# Reshaping a nanobody against a Luteibacter DUF2188 protein

The target was a DUF2188 domain-containing protein from Luteibacter.

Target sequence: MNDAGRPFRIFIFYPGMNERVWRVLLPGGAKHLFPTEGRAVEFALASASSATAGRMRRVEVLKETLSGGWMVLARPAAQ

Starting nanobody, numbered sequentially along the chain: QVQLVESGGGVVQAGGSLRLSCAASGSVDSIVLYAWYRQAPGNVRRLVAAIVNEDGFTNYEDSVRGRFTISRDNAENTVSLQMNSLKPEDTAIYYCNVGTETIIRGGEDNSWGQGTQVTVSS

Predicted complex (target, then binder):
């Protein structure tokens, strides 16, 4: 069943083996690289807030965890 | 919830190919993202490839880019990993994983398969 209200999602990937680069993937496939988790998270949350205010559908931020798998960081404006 | 079953592992010579498959069942409509992870003995488990269910966007670990391809079959709720030009360094247990909408609502991510062994001989 299609859900026309489904959110767009931003993904934050944990660095690979022997890497220190955090990757943020935005809706539409744009990729952004950051040297730290904090900068990646800050960018992702700012992007989500801007997209919500700018008339995009709800945007969620998901982050890969250290042990593998995913967690939700933010749902900016889910009512 | 979602149950995952991996298959396709085995022993192959360096330079060879294998195709891993992961069949998903249960609450499959909740799947947001499929991923393959791997873990060699004495090492941490790390991401190999991921595919976003909604739009098919992919992400690969640099060491496998150009050699491995993740793909999803919507009709069969199956994710696959085509592994070409295999190297001994690719030897590991490969795990299927999904991110789901249940995790998004504060649930724990517990959707892992049992793993399938891939062994690449020199």
């Amino acid at each position: 069943m299609n859900d026309a209200g489904r959110p767009f999602r931003i993904f934050i990937f944990y660095p690979g083996m022997n890497e220190r680069v955090w990757r943020v993937l935005l809706p539409g496939g744009a990729k952004h690289l950051f040297p730290t988790e904090g900068r990646a998270v800050e960018f992702a949350l700012a992007s989500a807030s801007s997209a919500t205010a700018g008339r995009m559908r709800r945007v969620e931020v998901l982050k890969e965890t250290l042990s593998g798998g995913w967690m939700v960081l933010a749902r900016p404006a889910a009512q | 919830q979602v149950q995952l079953v991996e298959s396709g592992g085995g022993v192959v010579q360096a330079g060879g190919s294998l195709r891993l498959s992961c069949a998903a069942s249960g609450s499959v409509d909740s799947i947001v993202l499929y991923a393959w992870y791997r873990q060699a003995p004495g090492n941490v488990r790390r991401l190999v490839a991921a595919i976003v269910n909604e739009d098919g966007f992919t992400n690969y670990e640099d060491s496998v880019r150009g050699r491995f391809t993740i793909s999803r079959d919507n009709a069969e709720n199956t994710v696959s990993l085509q592994m070409n030009s295999l190297k001994p360094e690719d030897t590991a247990i490969y795990y299927c994983n999904v991110g789901t909408e249940t995790i998004i609502r504060g649930g724990e991510d517990n959707s892992w398969g049992q793993g399938t062994q891939v062994t690449v001989s020199s």

All structures and binding outcomes here were computed rather than measured.

## Round 1

Leu33→Trp/Ile104→Tyr/Asp109→Phe gave a large predicted loss, so the starting nanobody remained the parent sequence. Its Leu33 had rested on target Phe11 and Trp70, Ile104 on target Arg9, Glu60, Leu62 and Val72, and Asp109 had hydrogen-bonded to the target's Trp70 backbone. The new rings may have crowded this surface, but the variant could not be placed reliably.

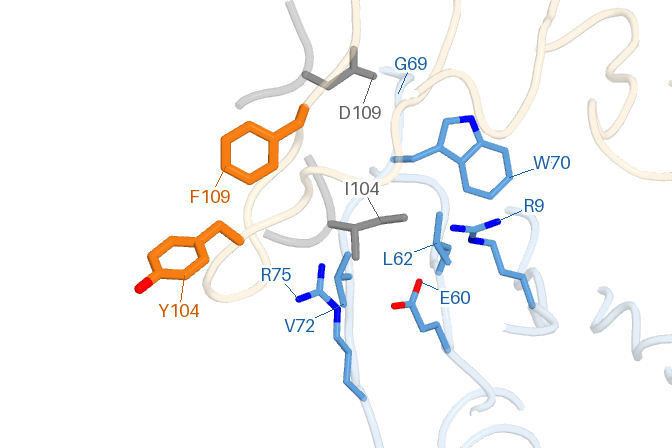
Ile104→Tyr/Asp109→Phe overlaid on the parent's pose, with old side chains gray, new ones orange, and target residues including Leu62 and Trp70 blue. Here and below, any dashes link polar atoms that lie close in one sampled model; the description keeps to bonds found in a majority of the models.

## Round 2

Leu33→Tyr/Asn59→Val/Arg105→Trp produced a large predicted loss. In CDR2, Asn59 had touched target Phe13 and made a hydrogen bond to target Arg23 that valine's side chain cannot form. With no trustworthy model of the complex, the cause stayed uncertain.

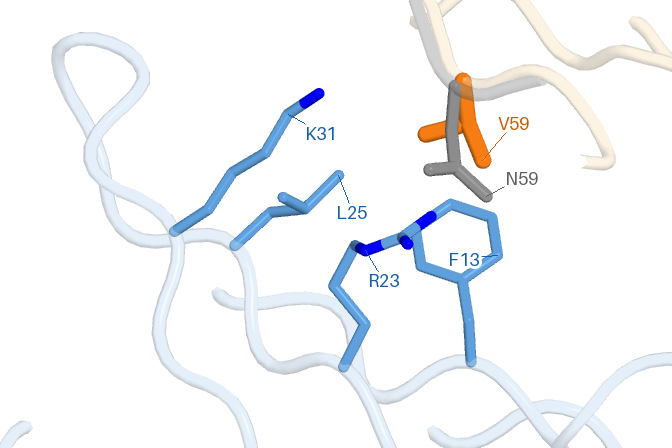
Asn59→Val superimposed on the parent's pose near target Phe13 and Arg23.

## Round 3

Val32→Ile left predicted binding about the same and was not kept. Both side chains lay against target Arg9 and Phe11, suggesting that this CDR1 position had room for an extra carbon but little use for it.

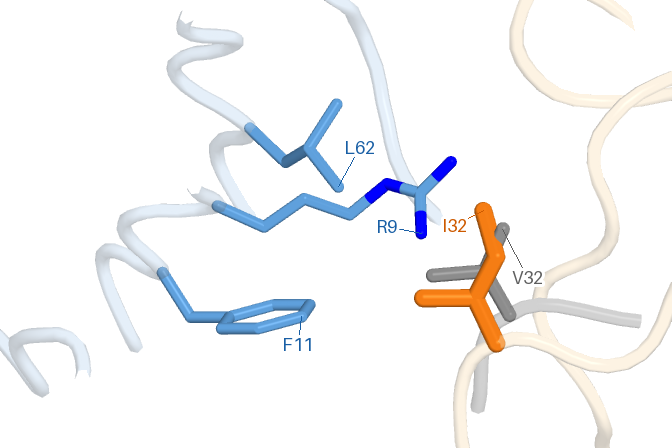
Val32→Ile beside target Arg9, Phe11 and Leu62.

## Round 4

Ser30→Tyr/Leu33→Ile/Thr102→Gln brought a predicted gain and became the parent sequence. In CDR1, Tyr30 leaned on target Arg6, whereas serine had lacked a steady partner. Ile33 kept target Phe11 and Trp70 and added Phe13, while position 102 stayed out of contact. A ring against arginine and a branched aliphatic residue among aromatics are both plausible benefits, though neither was tested alone.

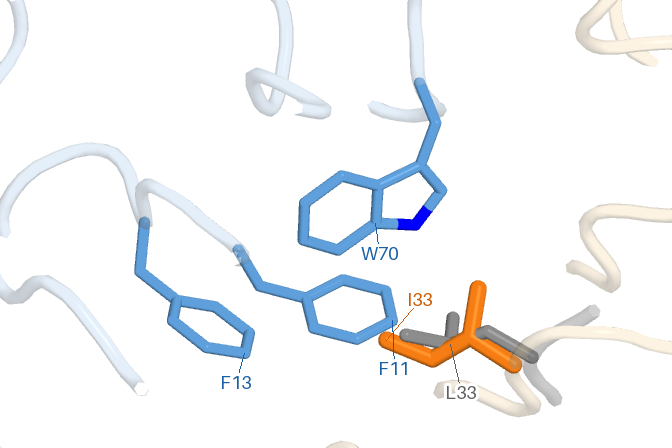
Leu33→Ile among target Phe11, Phe13 and Trp70.

## Round 5

Asp29→Glu led to a predicted loss. Neither acid made lasting contact from this CDR1 position. In CDR3, Ile103 picked up target Trp70 and Ile104 left target Leu62, but the contacts offered no clear explanation.

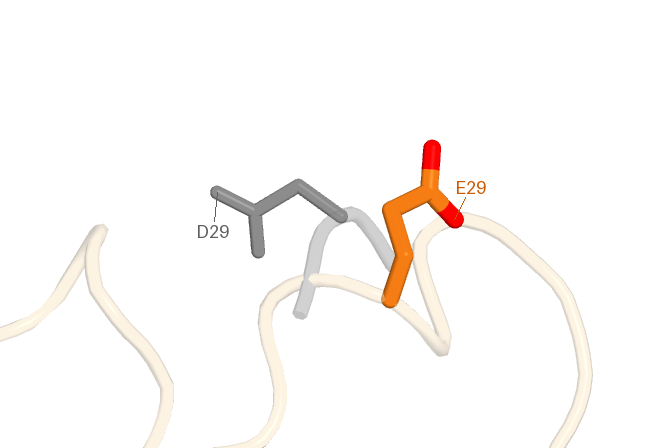
Asp29→Glu with the parent laid onto the new pose and no target residue near enough to draw.

## Round 6

With Asp29→Val came a predicted gain, and valine joined the parent sequence. It had no steady target contact either, and binder Tyr60 lost a backbone hydrogen bond to target Arg23, so the contacts did not explain the gain. Perhaps a small uncharged residue suited the loop better than either acid.

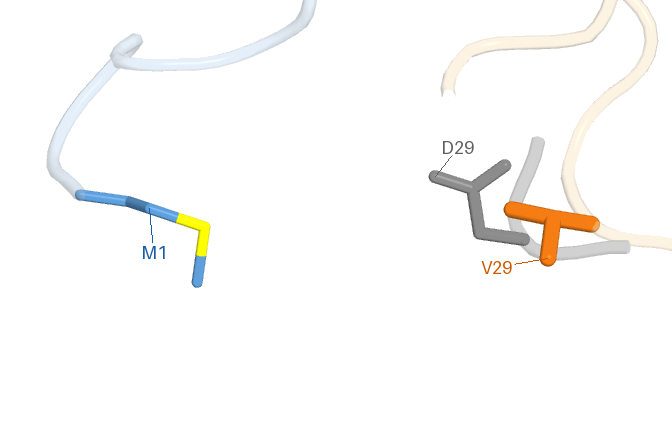
Asp29→Val shown with target Met1.

## Round 7

Asn53→Glu made no appreciable predicted difference and was set aside. This previously unengaged CDR2 position formed a salt bridge with target Arg6, while binder Tyr30 lost its hold on that arginine. One interaction may simply have replaced another.

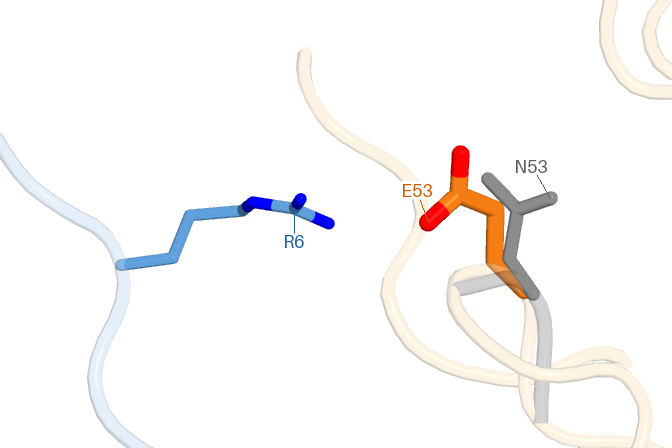
Asn53→Glu next to target Arg6.

## Round 8

Val52→Thr/Ile104→Val/Arg105→Asp was predicted to be roughly neutral, leaving the parent sequence in place. Thr52, similar in shape to valine, stayed on target Phe11, while the shorter Val104 lost target Leu62. Asp105 gave up a salt bridge to target Glu60 but also removed a positive charge from beside target Arg9. These effects may have cancelled.

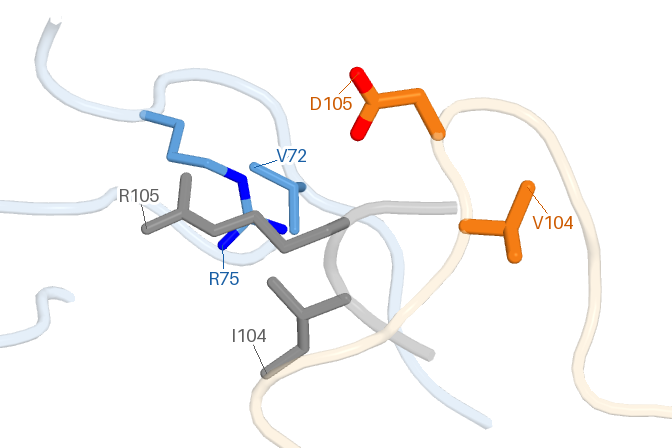
Ile104→Val/Arg105→Asp near target Val72 and Arg75, with the parent laid onto the new pose.

## Round 9

Tyr30→Leu/Thr58→Pro/Asn110→Val caused a large predicted loss. Leu30 no longer reached target Arg6, and Val110 only grazed target Gly69, where asparagine had also brushed Ser67 and Gly68. Pro58 retained a backbone hydrogen bond to target Lys31, but its neighbour Phe57 slipped off target Leu25, possibly because proline constrained CDR2.

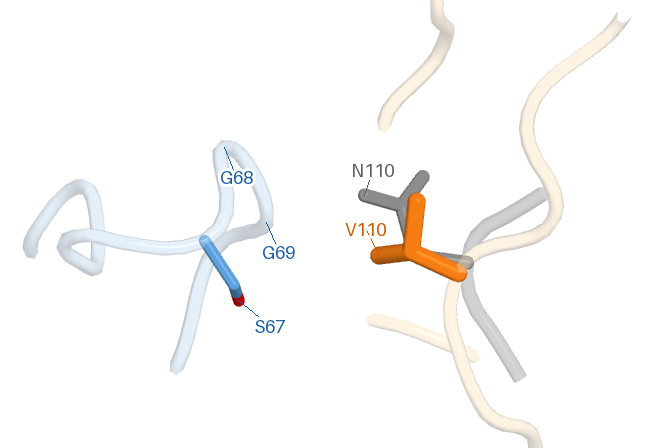
Asn110→Val beside target Ser67, Gly68 and Gly69.

## Round 10

Tyr30→Trp registered a predicted loss. The larger ring did not keep tyrosine's contact with target Arg6, which paired with binder Glu54 instead. Binder Ile103 gained target Trp70 and Met71, but binder Phe57 and Ile104 left target Leu25 and Leu62, respectively. Tryptophan seemed to shift the fit well beyond its own loop.

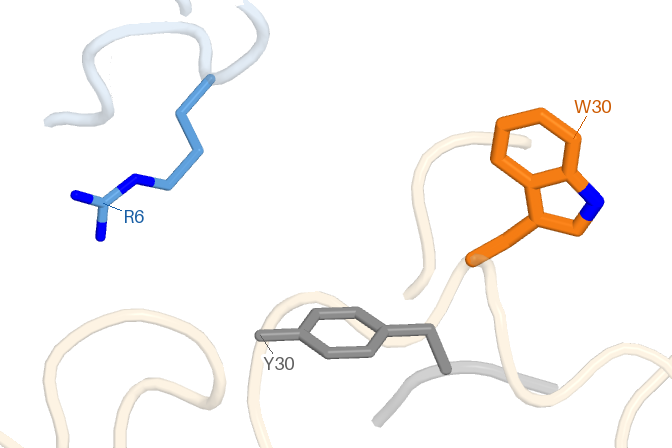
Tyr30→Trp shown with target Arg6.

## Round 11

Val52→Thr/Asn53→Glu/Ile103→Thr yielded a predicted gain, and all three swaps entered the parent sequence. Thr52 stayed on target Phe11, Glu53 bridged to target Arg6 as binder Tyr30 let go, and the previously unengaged position 103 skimmed target Trp70 and Met71. Elsewhere, binder Ala35 and Ala50 settled against target Trp70, and binder Glu54 paired with target Arg57.

The first two swaps had appeared in separate neutral variants, so the benefit could have come from Thr103 or from the combination.

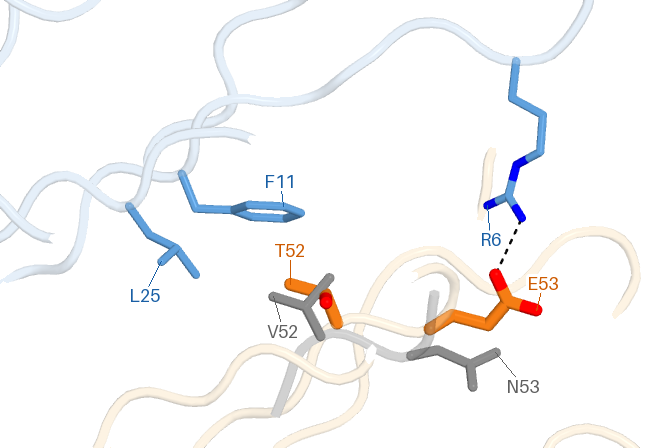
Val52→Thr/Asn53→Glu near target Arg6, Phe11 and Leu25.

## Round 12

Glu101→Ala resulted in a large predicted loss. The CDR3 glutamate had formed a salt bridge with target Arg9, whereas alanine only brushed target Glu60. Binder Ala35 and Ala50 also came off target Trp70, and binder Ile104 off target Leu62. This single swap suggested that the charge pair helped hold the wider interface in position.

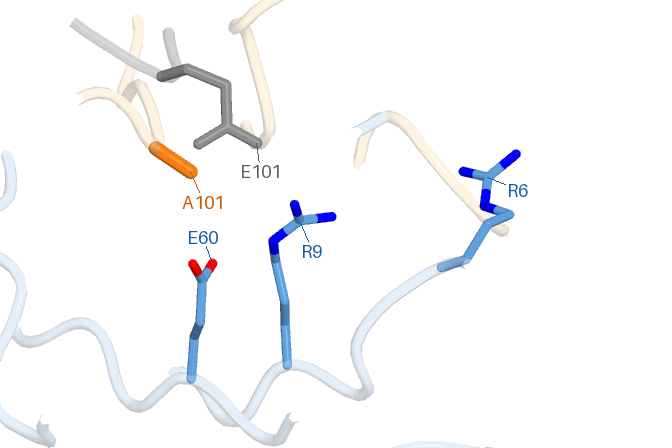
Glu101→Ala with target Arg6, Arg9 and Glu60.

## Round 13

For Arg105→Asp/Gly107→Pro/Glu108→Ser, the outcome was a predicted loss. Asp105 traded arginine's salt bridge to target Glu60 and contact with target Val72 for a bridge to target Arg75. Positions 107 and 108 had no steady partners before or after, though proline may have reshaped CDR3. Binder Ala35 and Ala50 again left target Trp70.

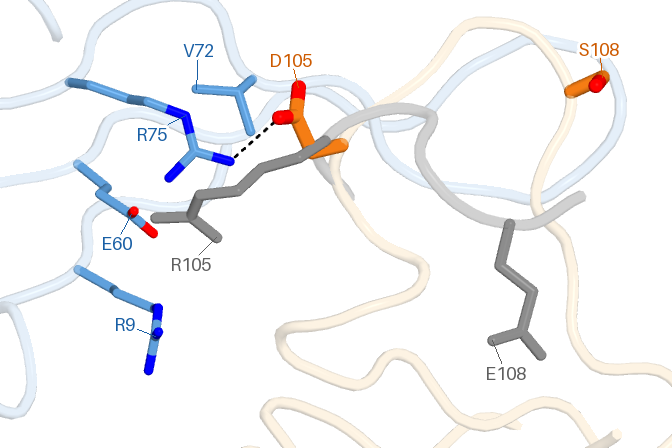
Arg105→Asp/Glu108→Ser with target Arg9, Glu60, Val72 and Arg75.

## Round 14

Ile31→Thr/Ile33→Phe/Glu54→Arg brought a large predicted loss. Position 31 lost its backbone hydrogen bond to target Arg6, and Arg54 put a like charge beside target Arg57, the glutamate's former partner. Phe33 still touched target Phe11 and Trp70, but binder Ala35 and Ala50 lost that tryptophan. Repulsion and added bulk could both have contributed.

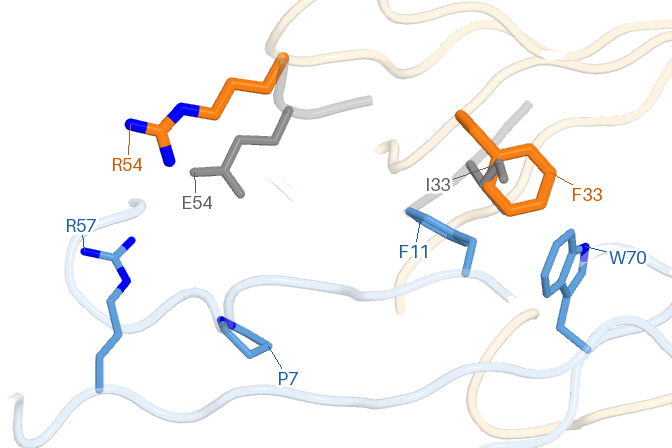
Ile33→Phe/Glu54→Arg near target Phe11, Trp70 and Arg57.

## Round 15

Glu54→Ile/Asp55→Arg/Asn97→His ended in a large predicted loss. Ile54 could not keep the salt bridge to target Arg57, and Arg55 lost a faint contact with target Pro27. His97, like asparagine, only skimmed target Gly69 and Trp70. Removing two acids and adding a base probably made CDR2 a poorer match for the nearby target arginines.

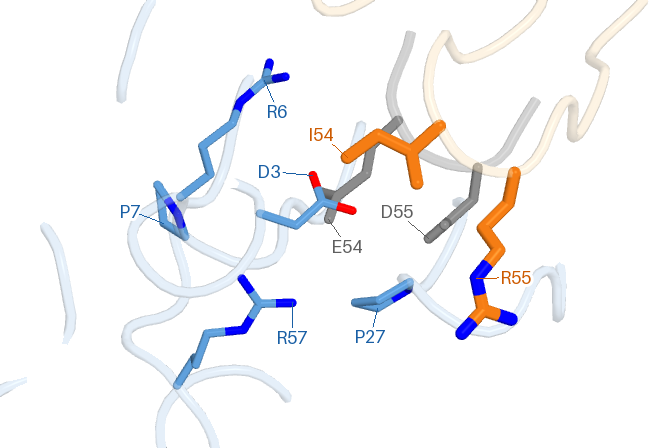
Glu54→Ile/Asp55→Arg with target Arg6, Pro27 and Arg57.

## Round 16

Gly99→Leu gave a predicted loss. Unlike glycine, leucine reached from CDR3 to target Trp70, but binder Ala35 and Ala50 lost that ring, and framework Tyr37 lost its hydrogen bond to the target's Gly69 backbone. The new contact apparently displaced a closer fit.

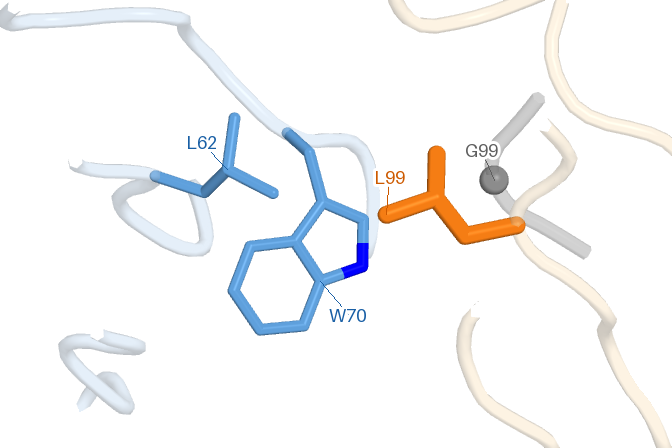
Gly99→Leu beside target Leu62 and Trp70.

## Round 17

Thr52→Tyr/Glu53→Ile/Glu101→Asp produced a large predicted loss. The original residues had touched target Phe11 and bridged to target Arg6 and Arg9, respectively. Adding bulk, removing one acid and shortening another could each have hurt, but no dependable binding arrangement emerged to examine.

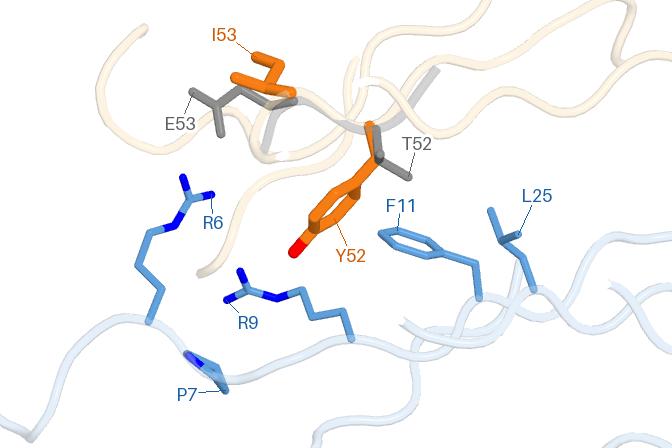
Thr52→Tyr/Glu53→Ile overlaid on the parent's pose near target Arg6, Arg9 and Phe11.

## Round 18

Asn59→Asp/Thr103→Val/Gly106→Pro led to a large predicted loss. Asp59 kept target Phe13 and added salt bridges to target Arg23 and Lys31. However, both CDR3 positions lost their light contacts around target Met71, binder Ala35 and Ala50 left target Trp70, and binder Tyr37 released target Gly69. The new charge pairs apparently did not compensate.

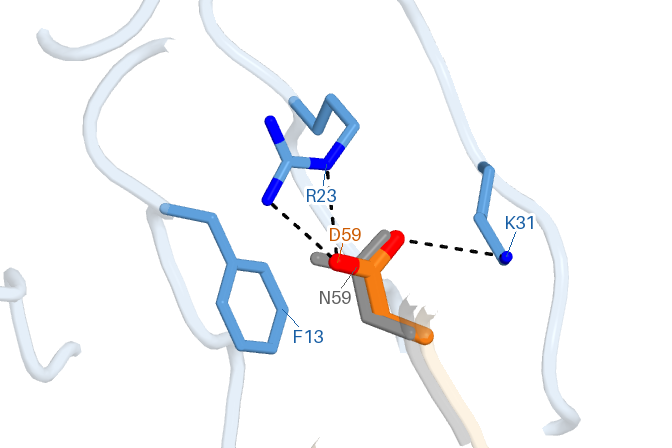
Asn59→Asp among target Phe13, Arg23 and Lys31.

## Round 19

With Ile31→Val/Gly106→Tyr/Asn110→His, the result was a predicted loss. Val31 preserved the backbone hydrogen bond to target Arg6, but Tyr106 lost a glancing contact with target Met71, and His110 lost asparagine's hydrogen bond to the target's Gly68 backbone. Binder Ala35, Ala50 and Tyr37 shed the same contacts as in round 18, suggesting a looser fit there.

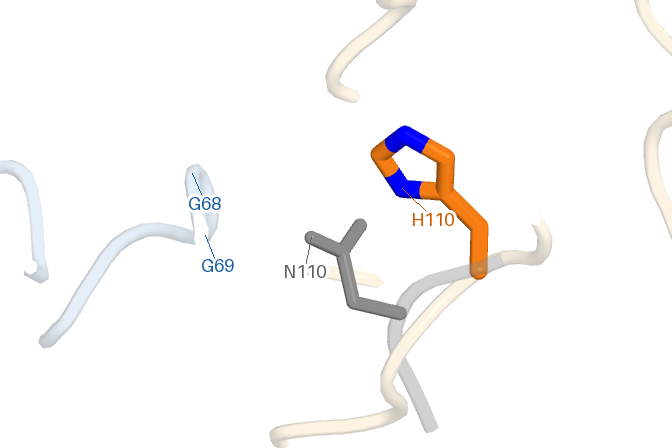
Asn110→His beside target Gly68 and Gly69.

## The best design

The round 11 design was best overall, with a large predicted gain over the start. It carried Asp29→Val/Ser30→Tyr/Leu33→Ile/Val52→Thr/Asn53→Glu/Thr102→Gln/Ile103→Thr, and its interface was modelled with confidence.

Final sequence: QVQLVESGGGVVQAGGSLRLSCAASGSVVYIVIYAWYRQAPGNVRRLVAAITEEDGFTNYEDSVRGRFTISRDNAENTVSLQMNSLKPEDTAIYYCNVGTEQTIRGGEDNSWGQGTQVTVSS

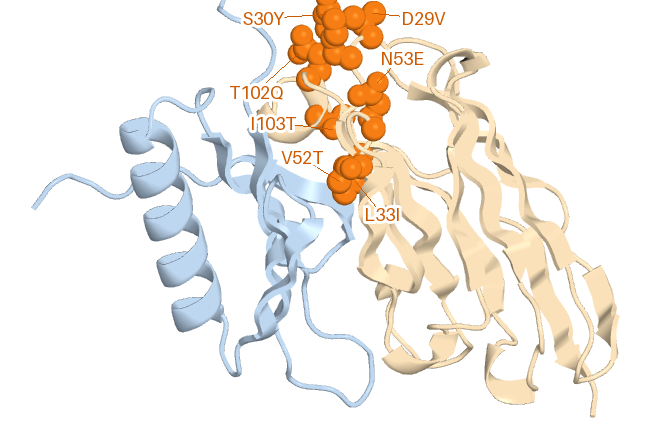
The final complex, with the target pale blue, the binder pale orange and side chains that differ from the start as orange spheres.

## What the predictions favored

Over the target's aromatic patch of Phe11, Phe13 and Trp70, the predictions favored compact, mostly nonpolar binder residues: Val32, Ile33, Ala35, Leu47, Ala50 and threonine or valine at 52. Glycine was preferred to leucine at 99. Nearby, binder Tyr37 and Asn110 supplied hydrogen bonds to the target's Gly69 and Gly68 backbone, while binder Phe57 covered target Leu25 and binder Ile104 covered target Leu62 and Val72.

Opposite the target's arginines, the predictions favored acids. Binder Glu101, paired with target Arg9, had the clearest support. Binder Glu54, facing target Arg57, was changed only alongside other swaps, and binder Glu53, facing target Arg6, was neutral alone. In CDR1, valine did better than either acid at 29, and tyrosine better than tryptophan at 30.

The predictions argued against removing Glu101 or crowding target Trp70. Aromatics at binder position 33 and prolines at 58, 106 or 107 also merit caution, although they appeared only in combinations. New contacts generally failed to pay off when the close fit around target Trp70 was lost.